Scientist: The starting design is an 82-residue minibinder: MLRIRIDVKNGKIRLRIERDGEEKIYDYDEEDIDFYEFLKILQGSFNGDEVVLEVNIDEDENSKKVRKIAEIAQSIMDFNVR

Its target is a DUF4249 domain-containing protein from Fodinibius: MYRILFLAMVSVTLLYGCELYQQDRYKEYYVVESYLVAHNSLPEVLLSKTVPLEEEYSYKDAAIDNAEVEVRWLNADSTIRRRYPYTFSKDGIYAPVQSATVREKQLYQLLVTLPSGDSIEAKTFVPGDFKTVNRDELSDRYVYQGDEQIEITTTPSGYITDRQTYYVFTIVAEETDSTNLTPFYADLVEEQDNSIENFYINSSGIINEGNYERNSDNNISLKVPWISFSFYGHNAVVANAIDDNMYDFLRSQSVQTGGTSLSPGEIQNIRYNINGGIGIFGSLASDTNRFQILRPSP

Predicted starting complex, target first:
């Protein structure tokens, strides 16, 4: 009996030491995701936590459902102009109690309070709106890799005086049957076993408005690369002017190239602009043009 | 300034991404390159800096996979041509 008790005491001590070492290396982070879009309704707020590095991240398994969530419209001096309380919906998703329109060139704050007393705080300044000015000159239909390439002309974004505006283009396929894949992406699915759902939405890298010549009306023109279209048929081409939080996140994430998970050191090197958590609280101004991408004739 | 160099030679693909005196090098064999990862690395390297692209594909490199590299390079040119 006393030999069994002694072995149990030694085993507990060793397990306690190993457990402390692992706990010192692992950090749990609160994760928040929300994107305000100018002229759209207030978005949902997604709230979760990280899991240990060796486990697959699942939003449903990591969801936090007992937080207090509020978005605030701030004046330029950071005083509160309006409070927008949120209510829990499901699976870490919080929705505004009342619908409200996101205003361009305005400052918004996220505040999350957890039952532990921990808090998350972030601010976003919403970009100014912009418009496609050559919509009447664009065709509704383009032949994939044909003679005429899609070229979209936009007004400048009215984001912040004396600051360059950054864009990300998002191409959303609307006819996602596998028979509609364009050749490049069909090969990725068939020959490299990529999941077709990875290609429903394509995003560009960061595009700097300042790298483009402005015409006499102060507009810029951008060619949409054919590889941006994963599918034939109807596609939405969304031009997104991004705020500083989106820019900093995307820029710092690209430097931290990696697989499906990040080490604690890599997580800390990403610039989130969030106090008490990680993820993104950012904003966009967007304009959408839709095209039908046709198969080339044999 | 962001400098991107893609070299395709003897069934090997080398991607060099240089910014502010720092250089990252990615080496691939043509037979097992992950084109989705390659595209994502390139798209993720853009931060709004001016881009200089150099592509060197040996004339005897004409496989279907090498043509995918050329298509990716063309997209960089389309978004970054002045």
């Amino acid at each position: 009996m006393y030999r069994i008790l002694f072995l149990a005491m030694v085993s507990v001590t060793l397990l306690y030491g190993c457990e402390l070492y692992q706990q010192d290396r692992y950090k749990e982070y609160y994760v928040v995701e929300s994107y305000l879009v100018a002229h759209n309704s207030l978005p949902e707020v997604l709230l979760s936590k990280t899991v240990p590095l060796e486990e697959e991240y699942s939003y449903k398994d990591a969801a936090i459902d007992n937080a207090e969530v509020e978005v605030r419209w701030l004046n330029a001096d950071s005083t509160i102009r309006r409070r927008y309380p949120y209510t829990f919906s499901k699976d870490g998703i919080y929705a505004p109690v009342q619908s409200a329109t996101v205003r361009e060139k305005q400052l918004y704050q996220l505040l999350v309070t957890l039952p532990s007393g921990d808090s998350i705080e972030a601010k976003t300044f919403v970009p100014g709106d912009f418009k496609t000015v050559n919509r009447d000159e664009l065709s509704d239909r383009y032949v994939y890799q044909g003679d005429e390439q899609i070229e979209i002309t936009t007004t400048p974004s009215g984001y912040i005086t004396d600051r360059q505006t950054y864009y990300v283009f998002t191409i959303v396929a609307e006819e996602t049957d596998s028979t509609n894949l364009t050749p490049f992406y069909a090969d990725l699915v068939e020959e490299q076993d990529n999941s077709i759902e990875n290609f429903y939405i394509n995003s560009s890298g960061i595009i700097n408005e300042g790298n483009y010549e402005r015409n006499s009306d102060n507009n810029i023109s951008l060619k949409v690369p054919w590889i941006s279209f994963s599918f034939y048929g109807h596609n939405a081409v969304v031009a997104n002017a991004i705020d500083d939080n989106m820019y900093d996140f995307l820029r710092s994430q690209s430097v931290q190239t990696g697989g499906t998970s990040l080490s604690p050191g890599e997580i800390q090197n990403i610039r989130y602009n969030i106090n008490g958590g990680i993820g993104i609280f950012g904003s966009l101004a967007s304009d959408t043009n839709r095209f039908q991408i046709l198969r080339p004739s044999p | 300034m962001l400098r991107i160099r893609i070299d395709v030679k003897n069934g090997k693909i080398r991607l060099r991404i240089e910014r502010d005196g720092e250089e990252k090098i990615y080496d691939y064999d043509e037979e097992d390159i992950d084109f989705y990862e390659f595209l994502k690395i390139l798209q993720g390297s853009f931060n709004g800096d001016e881009v200089v692209l150099e592509v060197n594909i040996d004339e005897d490199e004409n496989s279907k996979k090498v043509r995918k590299i050329a298509e990716i390079a063309q997209s960089i040119m389309d978004f970054n041509v002045r």

How does the binder sit?

Colleague: Its first helix meets target Leu188, Phe199 and Ser203, and the following loop reaches target Asn208 and Arg251. Its second helix runs from target Asp187 and Phe184 to a hydrophobic patch around Ile207 and Pro225. These structures are modelled, and every binding effect is predicted from them rather than measured.

Scientist: What does Phe35Leu do in the binder's first helix?

Colleague: Computed binding goes up, making this variant the baseline. Both residues hydrogen-bond to target Gln192 through their backbone, so that contact doesn't explain it. Elsewhere, binder Ile33 loses its bond to Gln192, while binder Arg19 and Asp20 engage target Arg251, which may help.

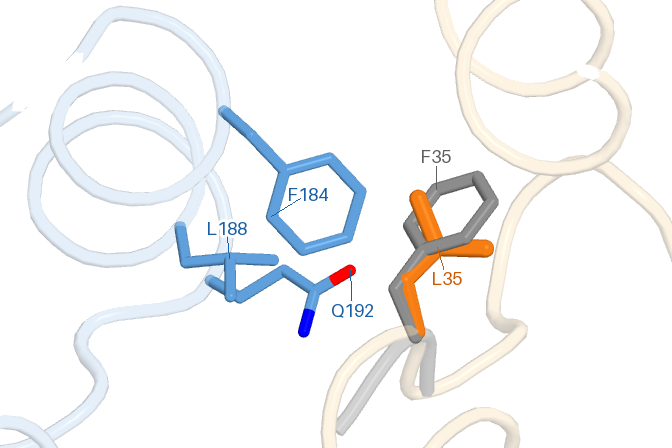
Phe35Leu with target Phe184, Leu188 and Gln192, showing the old side chain in gray, the new in orange and target residues in blue. Throughout, dashed lines are the polar contacts of just the one model drawn; only those that persist from model to model count as bonds in the text.

Scientist: And Phe79Glu, in the second helix?

Colleague: Computed binding goes down sharply. Phenylalanine lies against target Ser204, Ile207 and Pro225. Glutamate keeps only Pro225 and the backbone hydrogen bond to target Tyr212. A charge probably suits this greasy patch poorly.

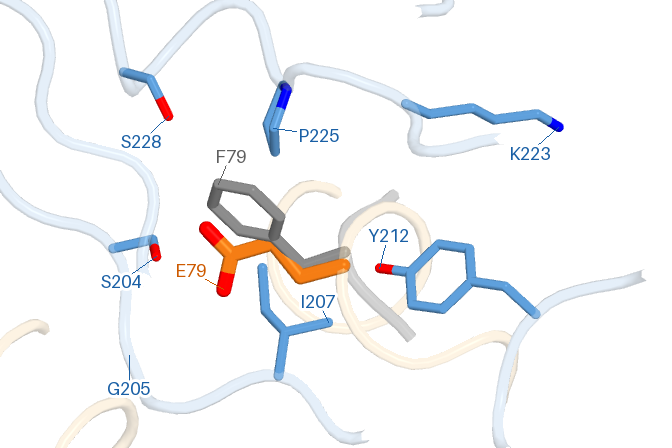
Phe79Glu with target Ser204, Ile207, Tyr212 and Pro225.

Scientist: What about Asn47Gln, in the loop after the first helix?

Colleague: It sends computed binding down. Either amide rests against target Arg251, with a backbone bond to target Tyr247. However, binder Arg19 and Asp20 lose Arg251, so the longer side chain may disturb that arrangement.

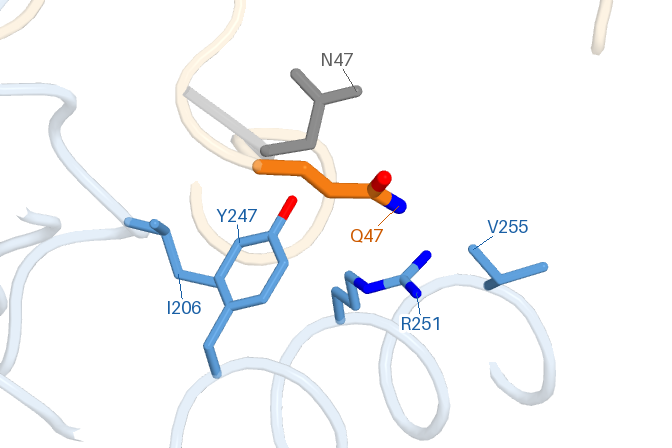
Asn47Gln beside target Tyr247 and Arg251.

Scientist: How does Ser75Leu fare in the second helix?

Colleague: Computed binding drops steeply. Serine fits against target Pro225 and Ile227. Leucine keeps Ile227 but trades Pro225 for target Gln145 and Trp226, and the binder loses bonds to target Arg251 and Gln192. Its branched shape may shift how the binder sits.

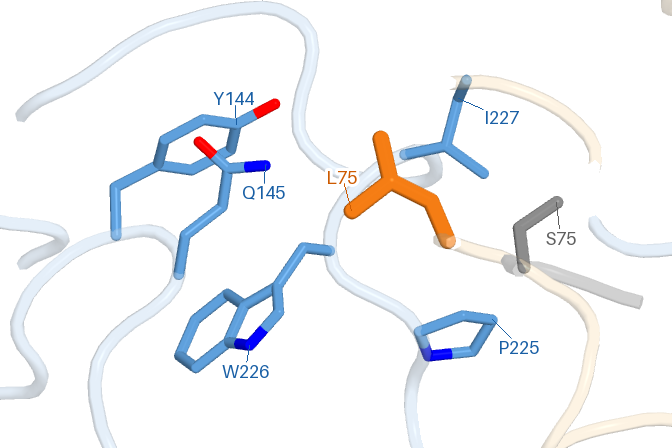
Ser75Leu with target Gln145, Pro225, Trp226 and Ile227.

Scientist: And Lys64Tyr, earlier in that helix?

Colleague: Computed binding falls a long way. Lysine forms salt bridges with target Asp187 and Glu191. Tyrosine touches both and hydrogen-bonds to Asp187, but a neutral ring is probably a poor replacement for a positive charge beside two acids.

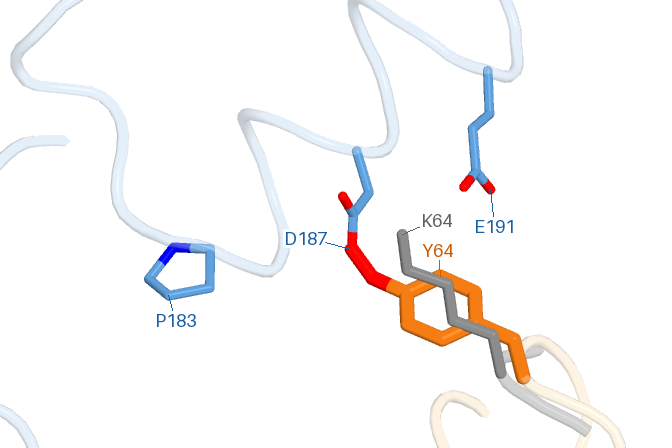
Lys64Tyr beside target Asp187 and Glu191.

Scientist: What happens with Gln43Leu, in the first helix?

Colleague: There is a large drop in computed binding. In the baseline, glutamine only grazes target Ser203, Gly205 and Ile206. The variant cannot be placed reliably on the target, so a need for polarity here is only a guess.

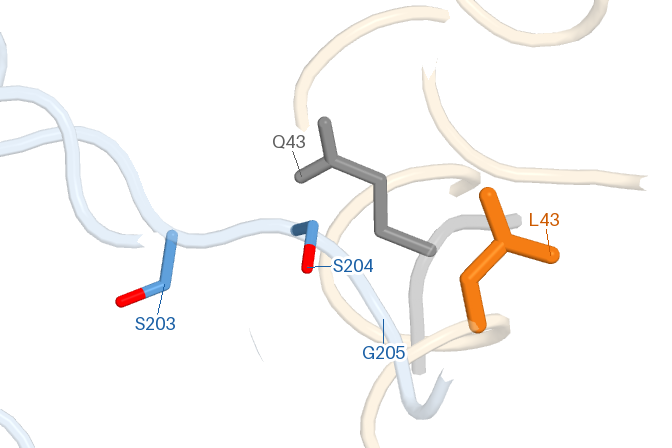
Gln43Leu, overlaid on the earlier design's pose, with target Ser203, Ser204 and Gly205.

Scientist: And Glu37Ala, in the same helix?

Colleague: Computed binding goes down. Glutamate just brushes target Gly259, and alanine has no lasting contact. Binder Arg19 and Asp20 lose their bonds to target Arg251, so the effect may be indirect.

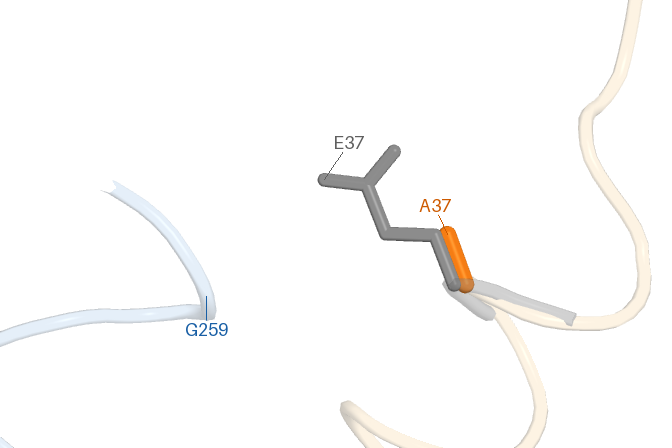
Glu37Ala with target Gly259.

Scientist: What does Phe79Trp do in the second helix?

Colleague: Computed binding goes up, and the substitution joins Phe35Leu in the baseline. Tryptophan keeps phenylalanine's contacts and adds target Phe169, Ile171 and Val224, suggesting that the larger ring fills the hydrophobic patch better. Binder Gln43 also gains a hydrogen bond to the backbone of target Ser203.

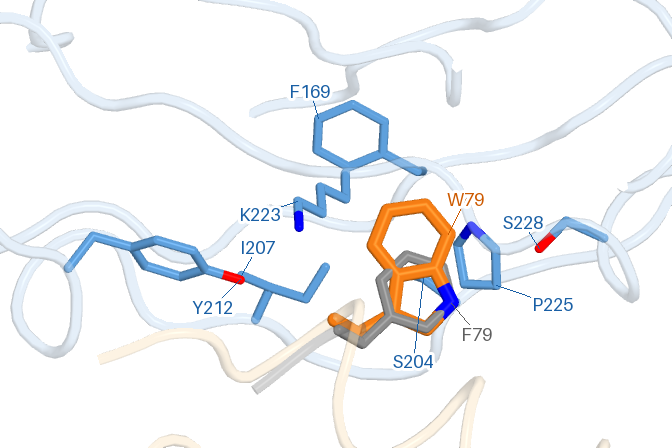
Phe79Trp among target Phe169, Ser204, Ile207 and Pro225.

Scientist: And next door, Asn80His?

Colleague: This raises computed binding, so the baseline takes it too. Asparagine hardly reaches target Tyr212, whereas histidine hydrogen-bonds to the backbone of target Ser204 and leans on Ile207. Binder Trp79 also gains target Leu222 and a hydrogen bond to Ser228. These gains plausibly outweigh some packing lost by binder Gln43 and Phe46.

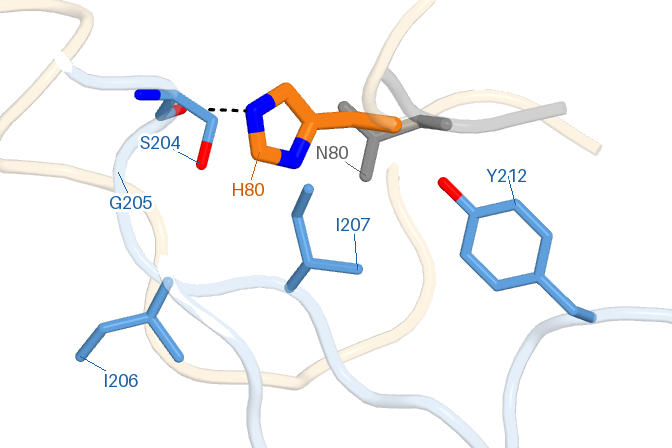
Asn80His with target Ser204, Ile207 and Tyr212.

Scientist: What about the loop substitution Glu50Pro?

Colleague: Computed binding stays about level, and the baseline stands. Proline rests against target Asn211, which glutamate only skims, but the closer contact seems to add little.

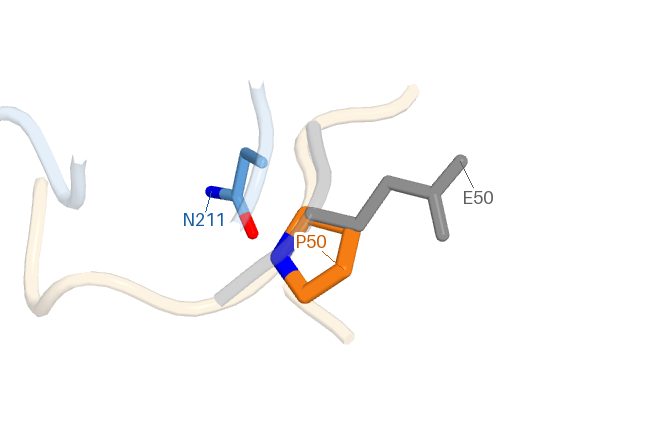
Glu50Pro beside target Asn211.

Scientist: How does Glu71Arg fare in the second helix?

Colleague: It brings computed binding down. Glutamate hydrogen-bonds to target Gln145 and lies against Ile227, while arginine finds no stable partner. Binder Lys64 and Lys68 also lose contacts with target Asp187, so the longer, oppositely charged side chain may unsettle this helix's fit.

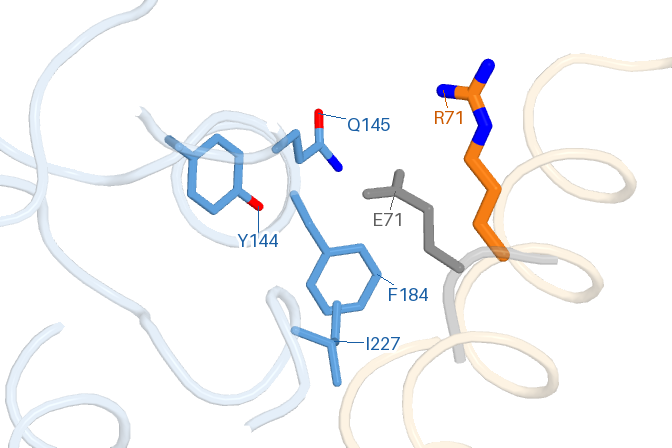
Glu71Arg with target Gln145, Phe184 and Ile227.

Scientist: And Arg19Glu, on the second strand?

Colleague: Computed binding hardly moves, so the baseline keeps arginine. That arginine bonds to the backbone of target Arg251, despite their like charges. Glutamate makes a salt bridge with Arg251 instead, but binder Asp20 loses its own, so the changes may cancel.

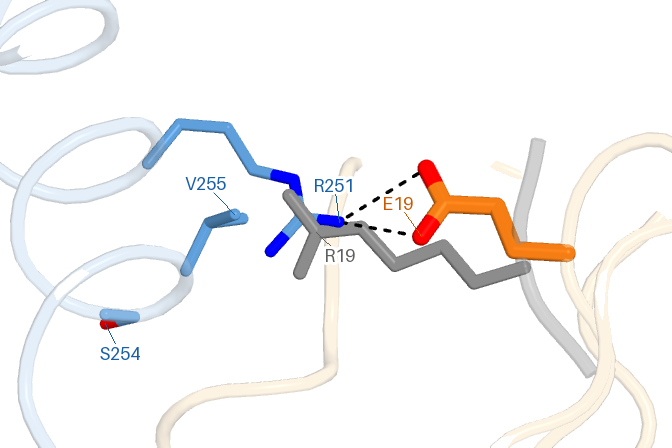
Arg19Glu with target Arg251, Ser254 and Val255.

Scientist: What does Ser75Phe do in the second helix?

Colleague: It leaves computed binding essentially unchanged, and serine stays. Phenylalanine retains target Pro225 and Ile227 and adds Ser204, though binder Asp20 loses its salt bridge. Size alone therefore cannot explain the leucine result; keeping Pro225 may matter more.

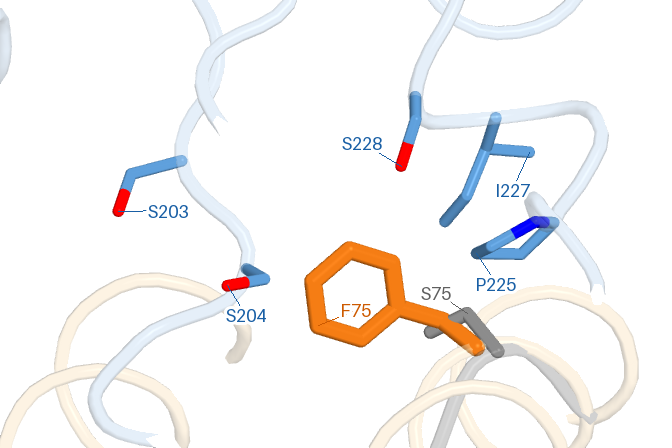
Ser75Phe with target Ser204, Pro225 and Ile227.

Scientist: And Ile72Arg, a turn earlier?

Colleague: Computed binding goes far down. Isoleucine sits against target Phe184. Arginine keeps that contact and adds target Ile227, but placing a charge between hydrophobic side chains is probably costly. Binder Asp34 and Tyr36 also lose hydrogen bonds, although new backbone bonds form with target Ile206.

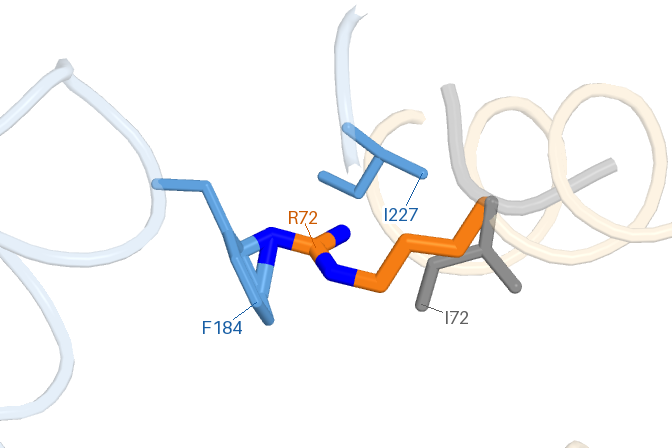
Ile72Arg with target Phe184 and Ile227.

Scientist: Which design comes out best overall?

Colleague: The one carrying Phe35Leu, Phe79Trp and Asn80His. Its computed binding is far above the start's, and its interface is confidently predicted.

Its sequence is: MLRIRIDVKNGKIRLRIERDGEEKIYDYDEEDIDLYEFLKILQGSFNGDEVVLEVNIDEDENSKKVRKIAEIAQSIMDWHVR

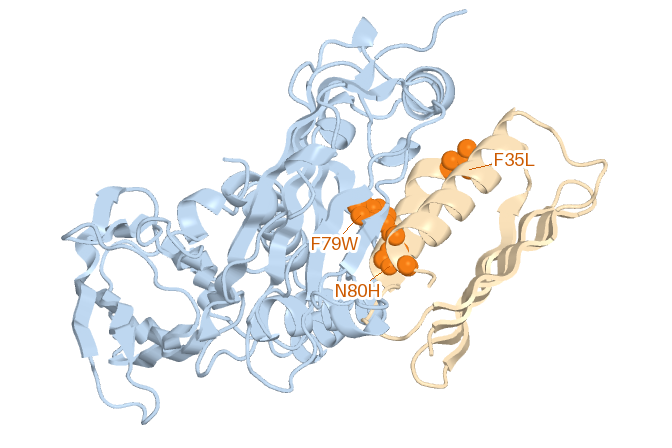
The final complex, with the target pale blue, the binder pale orange and the Phe35Leu, Phe79Trp and Asn80His side chains as orange spheres.

Scientist: So what does this target want from a binder?

Colleague: The predictions favor a second helix matched to the surface beneath it. That means tryptophan at binder position 79 for the hydrophobic patch, and histidine at 80 to bond with the target's backbone. It also means a hydrophobic side chain at 72 against target Phe184, glutamate at 71 for target Gln145, and a positive charge at 64 near target Asp187. At binder position 75, serine and phenylalanine both fit against target Pro225.

Elsewhere on the binder, they favor Leu35, Glu37, Gln43 and Asn47, for less certain reasons, while positions 19 and 50 tolerate the substitutions tried. They argue against glutamate at 79 or arginine at 72, which put charge on hydrophobic surfaces, and against tyrosine at 64, arginine at 71 and leucine at 43 or 75.